# A nanobody against a Chitinophaga GNAT acetyltransferase domain

The target, an acetyltransferase (GNAT) domain-containing protein from Chitinophaga: MKVLFETARLQVRTLAATDDAFILELLNTPSWLQYIGDRQIRTLADAQRYIMNNLLRLYAEQGYGAWVAVLKETGNAIGICGLFKRKYLDQPDIGFAFLPQAEGLGYGYEAATGTVEYSRQNFPFPACLPLHSQIITALYVC

The starting nanobody, numbered sequentially along the chain: QVQLVESGGGLVQVGGSLRLSCVVSGSVSDDYDIGWYRQAPGKRREMVADIVLGLFIFYAGSVKGRFTISRDNAKKTSYLQMNNVKPEDTGVYYCRLDDDDEYWGQGTQVTVSS

Backbone model:
């Protein structure tokens, strides 16, 4: 586990296998199941396997991926954010997804802004990464 | 071999709704990208909506708030719900899947009539 950056309210860090309960909750929200799709992750063991086989693998393959947004006030994971390579583009894009109780409080925008700033300082991308991410916040509002 | 079959295109009145479907057959990983692209006559194919790595959804600015992409993993199907359609939404809509290799469907025509 590695802390990447902080914002006013958030600490953004790498995923760990111990984020299983958070990932299980996130991937089973009604909006996730309806729009993103049901991956049939039902147990903590399922979530751990998904973290290890799918999410952490991105770090090894490309040096970035899905990161955890932790609310500093509570110490709780409340969402994911990070960089994701879209294979039809030469540059990664920014995504985020937050638990329903964390939506509407500006956390998605705060996390995305911090991710842009962190990425400009730590990766050799030539252009500013645009704020295209409206993923779970957009699903919640829609 | 991965195959994509679009359906649901047709004629729709301005302000109306249409739902496109893309059925995926063949062997794919759990982390493929799937999305909808469109091409109007004389224009380049453009992204409309995309589900990336089974984690994130992206929309073109021109359709945000009107179109909704979704994915039913049990049916291996992606949907594009098109609401409040406009004349500029007319074009051929293609399903695209990216899983190590890129795959396209044959396209389905959407025509918005005034």
């Amino acid at each position: 586990m590695k802390v990447l950056f902080e914002t006013a309210r958030l600490q953004v860090r790498t995923l760990a296998a111990t984020d299983d309960a958070f990932i299980l909750e996130l991937l089973n929200t009604p909006s996730w199941l309806q729009y993103i799709g049901d991956r049939q992750i039902r147990t903590l063991a399922d979530a751990q396997r998904y973290i290890m086989n799918n999410l952490l693998r991105l770090y090894a393959e490309q040096g970035y991926g899905a990161w955890v947004a932790v609310l500093k006030e509570t110490g709780n994971a409340i969402g994911i954010c990070g960089l994701f390579k879209r294979k039809y583009l030469d540059q990664p894009d920014i995504g985020f997804a937050f638990l329903p109780q964390a939506e509407g409080l500006g956390y998605g925008y705060e996390a995305a802004t911090g991710t842009v700033e962190y990425s400009r300082q730590n990766f050799p991308f030539p252009a500013c990464l645009p704020l295209h991410s409206q993923i779970i916040t957009a699903l919640y509002v829609c | 071999q991965v195959q994509l079959v679009e359906s649901g295109g047709g004629l729709v009145q301005v302000g109306g709704s249409l739902r496109l479907s893309c059925v995926v057959s063949g062997s794919v990983s759990d982390d493929y990208d799937i999305g909808w692209y469109r091409q109007a006559p004389g224009k380049r194919r453009e992204m409309v909506a995309d589900i990336v790595l089974g984690l994130f959804i992206f929309y073109a600015g021109s359709v945000k708030g009107r179109f909704t992409i979704s994915r039913d993993n049990a049916k291996k199907t992606s949907y594009l719900q098109m609401n409040n359609v406009k004349p500029e939404d007319t074009g051929v809509y293609y399903c695209r899947l990216d899983d190590d290799d890129e795959y396209w469907g044959q396209g389905t025509q959407v025509t918005v009539s005034s």

The site centres on target strands bearing Ile80, Phe84 and Asp93 through Phe96, which the binder meets with CDR2. On one flank, a target helix carrying Trp32, Tyr35 and Ile36 runs into a loop with Arg39. On the other, a target loop presents Arg86, Lys87 and Tyr88. All structures and binding effects here are computed rather than measured, and may be mistaken.

## CDR2 and the central strands

The first variant combines L55M, F56L and F58W. Binder Leu55 sits against target Trp32, Leu55 and Ile80. Phe56 covers target Ile80, Phe84, Gly95 and Phe96, and Phe58 meets target Arg86, Asp93, Ile94 and His132. This form is predicted to grip the target far less tightly than the start. No reliable pose emerges, perhaps because so much hydrophobic surface is reshaped at once.

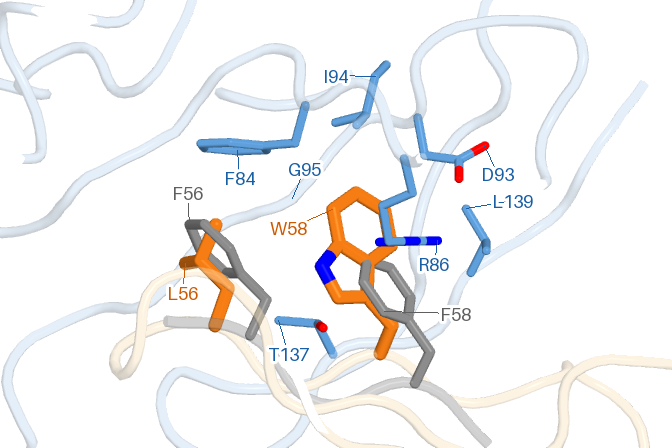
F58W and F56L near target Phe84, Arg86 and Asp93, with old side chains gray, new ones orange and target residues blue. Throughout, dashed lines are the polar contacts of just the one model drawn; the description keeps to bonds found in a majority of the models.

G54L and E102D change a glycine that grazes target Trp32, Ile36 and Arg39, and a CDR3 glutamate with no lasting contact. Under this variant, interaction is expected to be strongly disfavoured relative to the start. The binder cannot be placed reliably. Position 54, being at the interface, is the likelier cause, but the contacts give no mechanism.

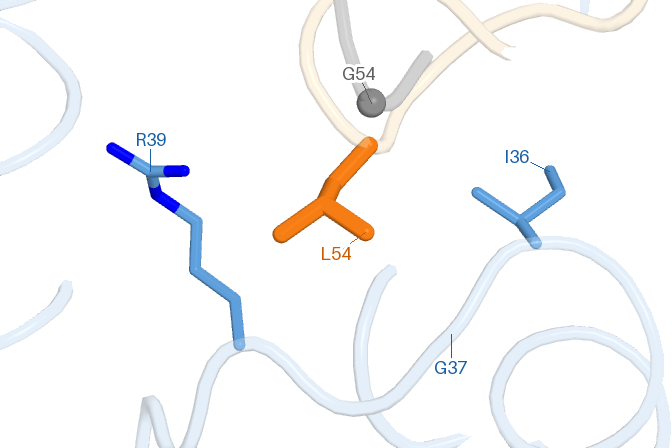
G54L beside target Ile36, Gly37 and Arg39.

D50Y, G54L and F56L alter the same glycine, the ring over the target strands, and the aspartate paired with target Arg86. The set is predicted to be highly unfavourable for binding compared with the start. Its geometry is unresolved, though leucine may cover the strands less well than a flat ring.

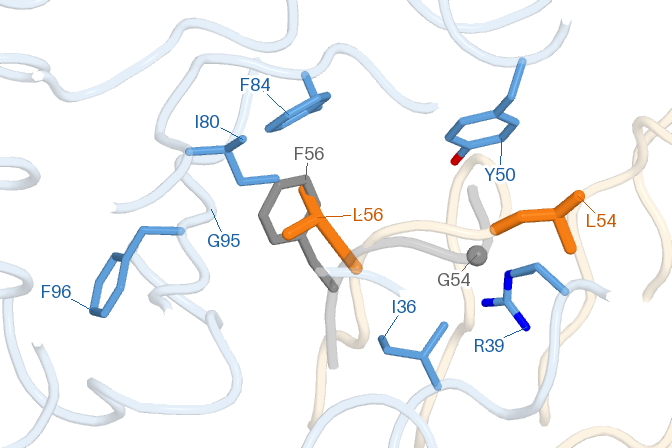
F56L and G54L with target Ile36, Arg39, Phe84 and Phe96.

## The helix and the Arg39 loop

D33E lengthens a CDR1 residue with no regular partner, while I57S replaces the isoleucine resting on target Tyr35 and Ile36. Carrying both, the binder is modelled to bind far worse than the start. It finds no clear seat, plausibly because a small, polar serine leaves that greasy patch of helix uncovered.

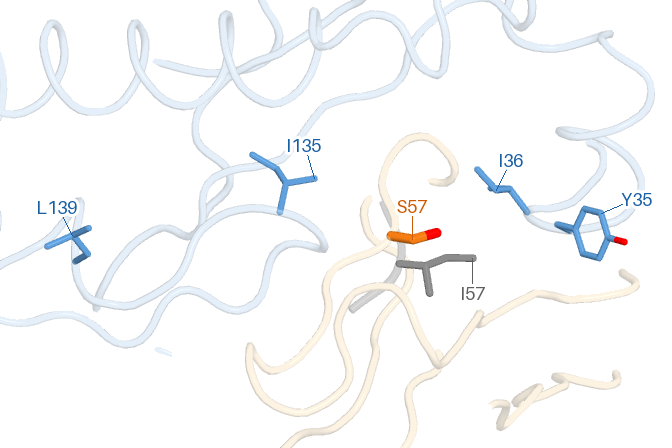
I57S next to target Tyr35 and Ile36.

D30R and D100Y replace binder Asp30, which has a backbone hydrogen bond with target Arg39, and Asp100, which brushes target Lys87. For this pair, predicted binding is much lower than at the start. There is no dependable pose to read, but removing acidic groups near basic target loops may cost electrostatic attraction.

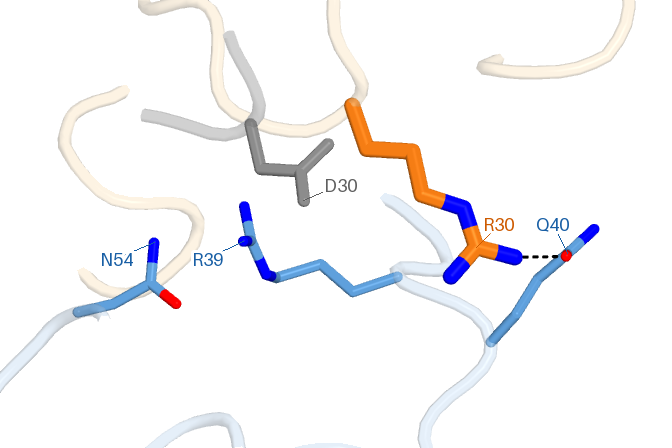
D30R near target Arg39, Gln40 and Asn54.

D50A, G54E and F56M change the partner of target Arg86, the glycine by the helix and the ring on the strands. This form is predicted to grip much less tightly than the start. Its placement is uncertain, and losing either the salt bridge or the ring could contribute.

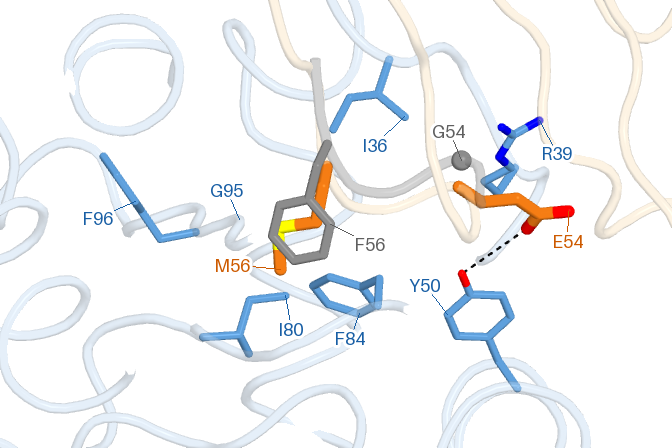
F56M and G54E with target Arg39, Ile80, Phe84 and Phe96.

G54Q and F56Y again replace the glycine near target Arg39 and the phenylalanine over target Phe84 and its neighbours. Under this variant, interaction is expected to be favoured over the start, making it the best design so far. Binder Gln54 lies against target Arg39, and Tyr56 keeps the old ring's partners. Binder Arg71 gains target Gly37, while the hydrogen bonds from Asp30 and Asp31 go, as does the Lys64 contact with target Gln134. Added packing with the ring preserved may explain the gain, though neither substitution is isolated. Both are carried forward.

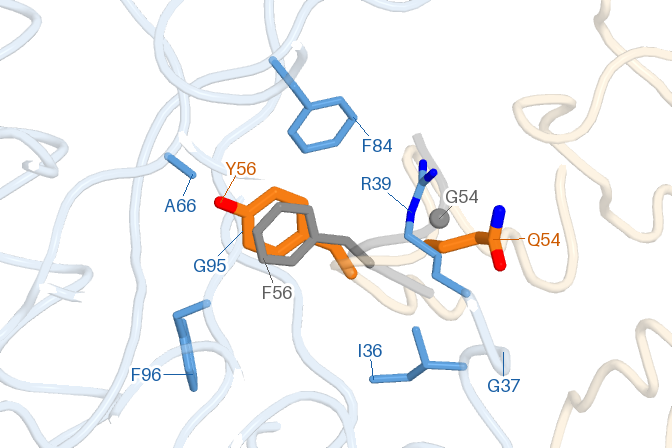
F56Y and G54Q with target Arg39, Phe84, Gly95 and Phe96.

Q54K and L55W replace the glutamine on target Arg39 and the leucine against target Trp32 and Ile80. The pair is predicted to be very unfavourable for binding relative to the best design so far. No trustworthy pose results. Lysine may be repelled by the arginine, and tryptophan may be too large for the leucine's niche.

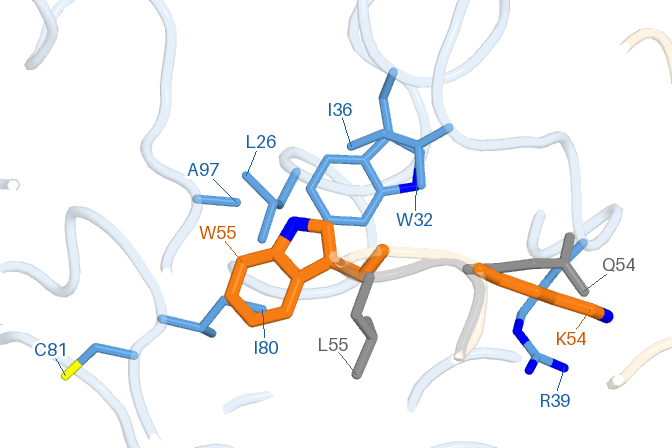
L55W and Q54K laid onto the earlier design's pose, near target Trp32, Arg39 and Ile80.

## Around the Arg86 loop and Asp93

D50F, L53G and Q54Y come together. Binder Asp50 pairs with target Arg86 and now hydrogen-bonds to Tyr88 as well. Binder Leu53 touches target Phe84 and has a backbone hydrogen bond with target Arg39, where Gln54 also rests. Carrying these substitutions, the binder is computed to bind far worse than the best design so far. It has no settled orientation; glycine might loosen CDR2 besides removing packing.

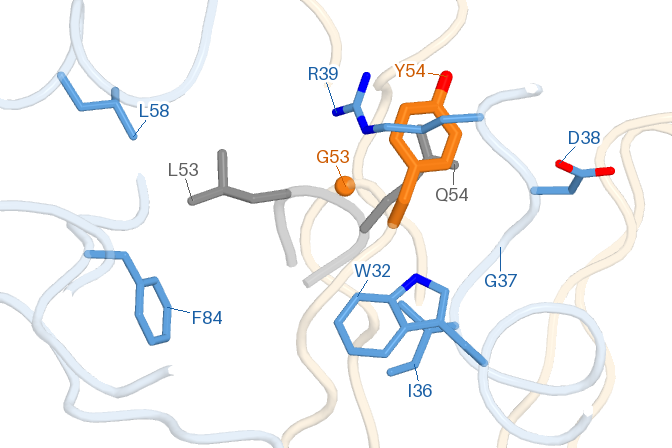
Q54Y and L53G laid onto the earlier design's pose, near target Ile36, Arg39 and Phe84.

D50Y, F58K and D100Q alter that same Asp50, the Phe58 ring lying on target Phe84, Arg86 and Asp93 through Gly95, and Asp100, which has a backbone hydrogen bond with target Lys87. For this set, predicted binding is much higher, and all three substitutions join the best design so far.

Binder Tyr50 leans on target Tyr88, Lys58 runs along target Leu89 to form a salt bridge with Asp93, and Gln100 keeps the backbone bond. Binder Asp33 takes over target Arg86 and also hydrogen-bonds to Tyr88. Binder Tyr56 leaves target Ile80 and Phe96 and now hydrogen-bonds to Asp93. The likely benefit is a reorganised polar network in which target Arg86 and Asp93 each have an opposite charge alongside.

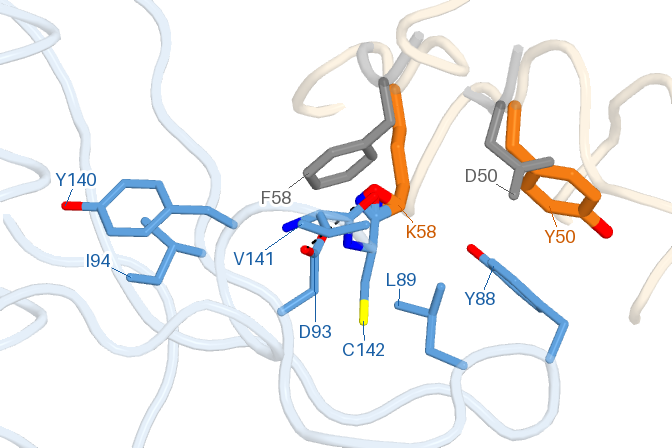
F58K and D50Y beside target Tyr88, Leu89 and Asp93.

Y56M and Q100W replace the tyrosine on target Phe84, Asp93 and Gly95, and the glutamine at target Lys87. This form is predicted to grip far less tightly than the best design so far. The complex is poorly defined. Methionine offers neither ring nor hydroxyl, a plausible cause, although the tryptophan may contribute.

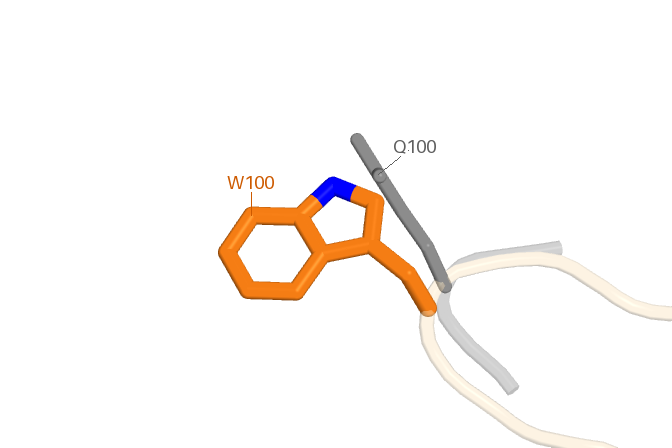
Q100W laid onto the earlier design's pose, with no target residue close enough to draw.

D33E, V52I and Y56F change binder Asp33 and Val52, both against target Arg86 and Tyr88, and the tyrosine bonded to target Asp93. Under this variant, interaction is expected to be strongly disfavoured relative to the best design so far. Glu33 keeps the aspartate's contacts, Ile52 trades target Arg86 for Leu89, and Phe56 leaves target Asp93 for Ile80 and Phe96. Binder Met47 loses target Tyr88, and Leu53 loses its bond with target Arg39. The added hydrophobic contact apparently cannot repay the lost hydrogen bonds.

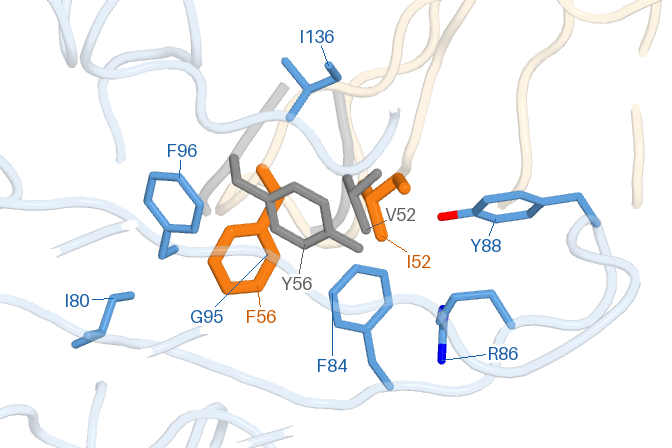
Y56F and V52I with target Ile80, Phe84, Arg86 and Tyr88.

D33R and I57L replace the acid paired with target Arg86 and the isoleucine on target Tyr35 and Ile36. Against the best design so far, the pair is predicted to be highly unfavourable for binding. No convincing pose appears. Setting arginine against arginine is the obvious suspect, though altered branching at the helix could also matter.

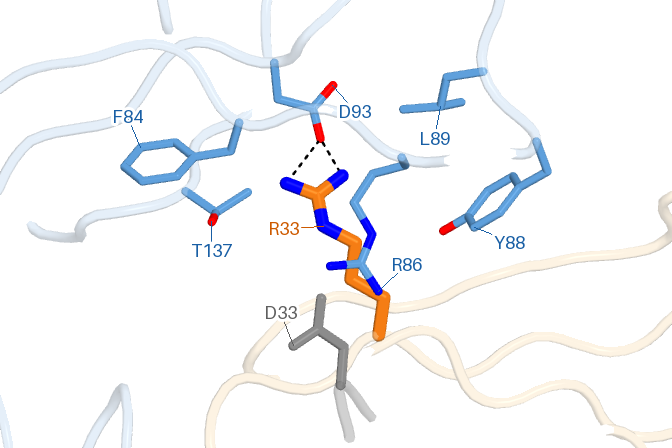
D33R near target Arg86, Tyr88 and Asp93.

## The CDR2 tip and its flanks

Q54Y and R96F replace the glutamine on target Arg39 and a CDR3 arginine on target Tyr88. Carrying both, the binder is modelled to bind about as well as the best design so far, and neither is kept. Phe96 of the binder stays on target Tyr88, while Tyr54 spreads over target Ile36 through Arg39 and makes a backbone hydrogen bond with Trp32. The pose shifts, so that binder Tyr50 bonds to target Asp93 and Lys58 to the target Ile94 backbone. Binder Met47 loses target Tyr88, and Leu53 loses target Arg39 and Phe84. Gains and losses seem to cancel.

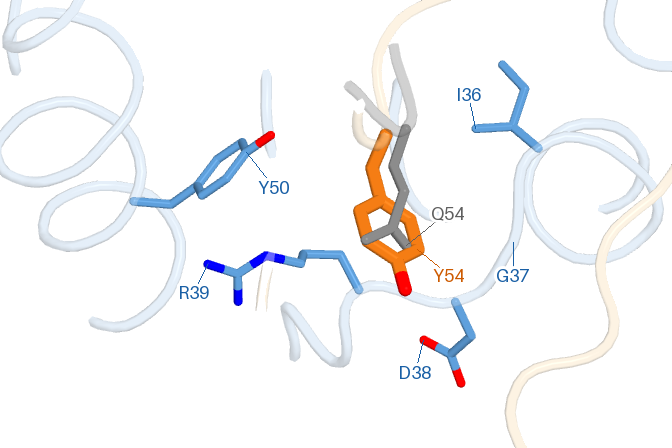
Q54Y alongside target Ile36, Gly37, Asp38 and Arg39.

V52I and L55T change the valine against target Arg86 and Tyr88, and the leucine among target Trp32, Leu55, Ile80 and Phe84. For this pair, predicted binding is far lower than for the best design so far. The new contacts cannot be assigned, but threonine is probably too short and polar for that hydrophobic niche.

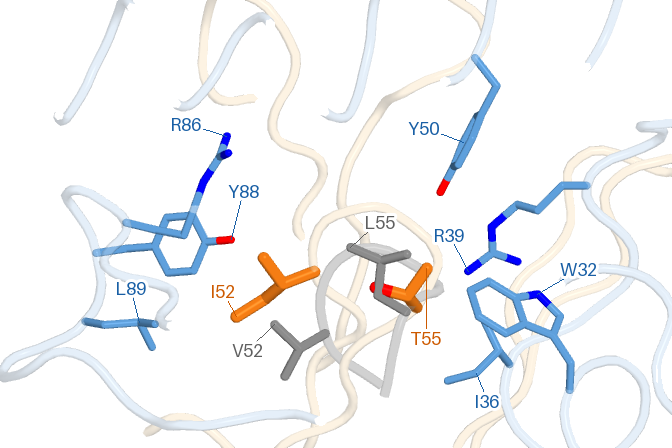
L55T and V52I with target Trp32, Ile36, Arg86 and Tyr88.

L53Q, Q54L and K58F replace the leucine on target Phe84 and Arg86, the glutamine on target Arg39, and the lysine paired with target Asp93. This form is expected to grip much less tightly than the best design so far. It adopts no definite pose. Each substitution reverses a side chain's polar or greasy character, so any could be responsible.

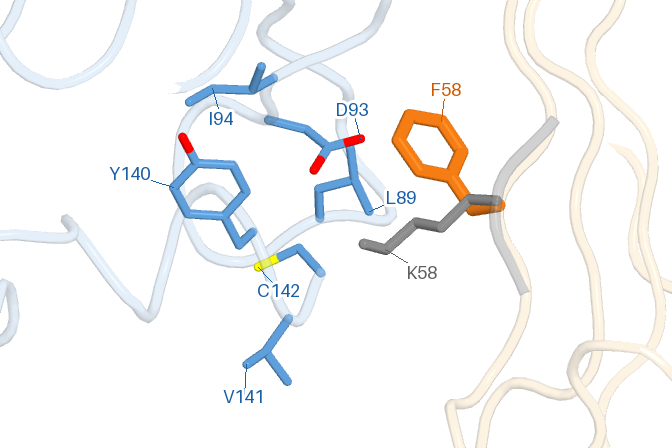
K58F laid onto the earlier design's pose, near target Leu89, Asp93 and Ile94.

Y50D and K58F restore the starting residues in place of the tyrosine on target Tyr88 and the lysine on target Leu89 and Asp93. Under this variant, interaction is predicted to be strongly disfavoured relative to the best design so far. In a shifted pose, binder Asp50 reclaims target Arg86, and Asp33 loses both that arginine and Tyr88. Binder Phe58 meets target Phe84, Ile94, Gly95 and His132, and Tyr56 regains target Ile80 and Phe96. Since Gln100 remains, the earlier gain probably comes from position 50, position 58 or their combination.

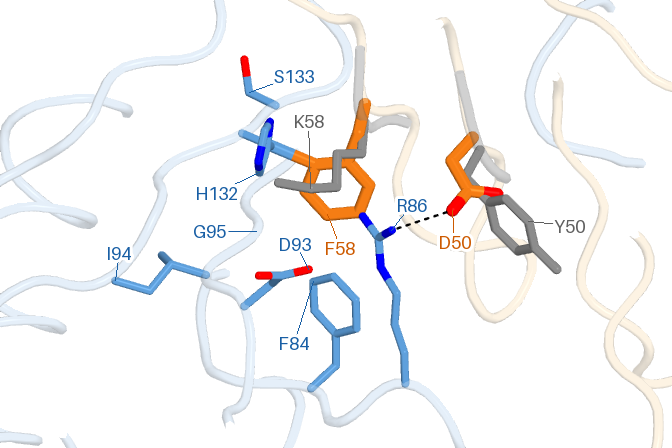
K58F and Y50D with target Phe84, Arg86, Asp93 and His132.

L53I, Q54F and Y56F change the leucine on target Phe84 and Arg86, the glutamine on target Arg39, and the tyrosine bonded to target Asp93. The set is computed to be very unfavourable for binding compared with the best design so far. With the pose undetermined, the missing hydroxyl is a reasonable suspect, but its effect cannot be separated from the others.

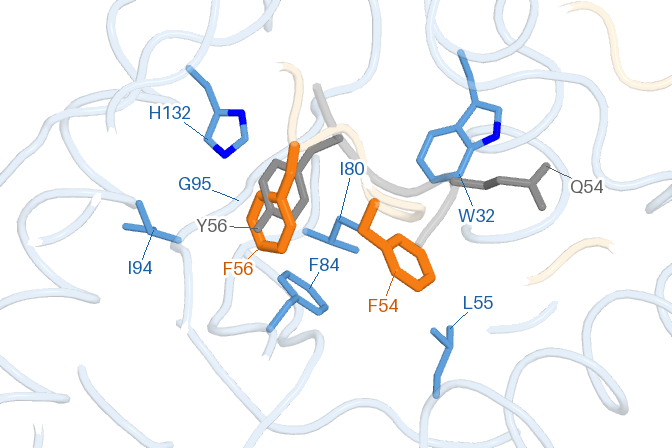
Y56F and Q54F with target Trp32, Ile80, Phe84 and Gly95.

## The whole interface

The best design overall carries D50Y, G54Q, F56Y, F58K and D100Q. It is predicted to bind far better than the start, and its interface is modelled with confidence.

Its sequence: QVQLVESGGGLVQVGGSLRLSCVVSGSVSDDYDIGWYRQAPGKRREMVAYIVLQLYIKYAGSVKGRFTISRDNAKKTSYLQMNNVKPEDTGVYYCRLDDQDEYWGQGTQVTVSS

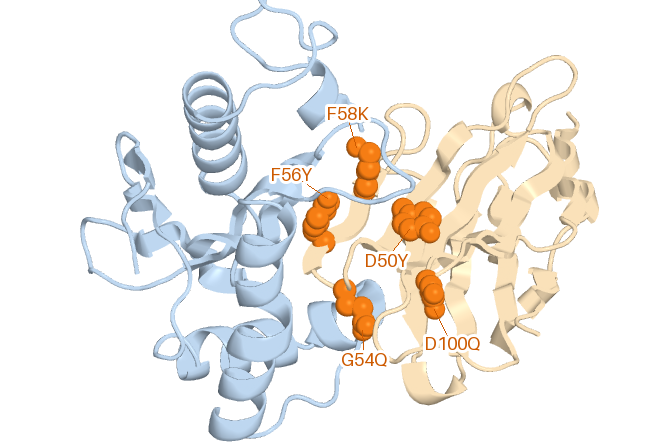
The final complex, with the target pale blue, the binder pale orange and side chains that differ from the start as orange spheres.

The predictions favour a CDR2 with a hydrophobic centre. Binder Leu55 fills the niche by target Trp32 and Ile80, Leu53 covers target Phe84, and Ile57 rests on target Tyr35 and Ile36. Framework residues Thr68, Ser70 and Arg71 also meet that helix, though none is varied here.

Around this centre they favour matched polar groups: binder Lys58 and Tyr56 at target Asp93, Asp33 at target Arg86, and Asp31 at target Arg39, with the Tyr50 ring against target Tyr88. Binder position 54 takes glutamine, and tolerates tyrosine when paired with R96F.

They argue against removing the ring at binder position 56, or its hydroxyl once it engages target Asp93. They also discourage a bulky or polar residue at 55, a small polar one at 57, and added positive charge facing the target's arginines. Every variant changes several residues, so these preferences are inferred from combinations, and context matters: D50Y appears in both a large predicted loss and a large predicted gain.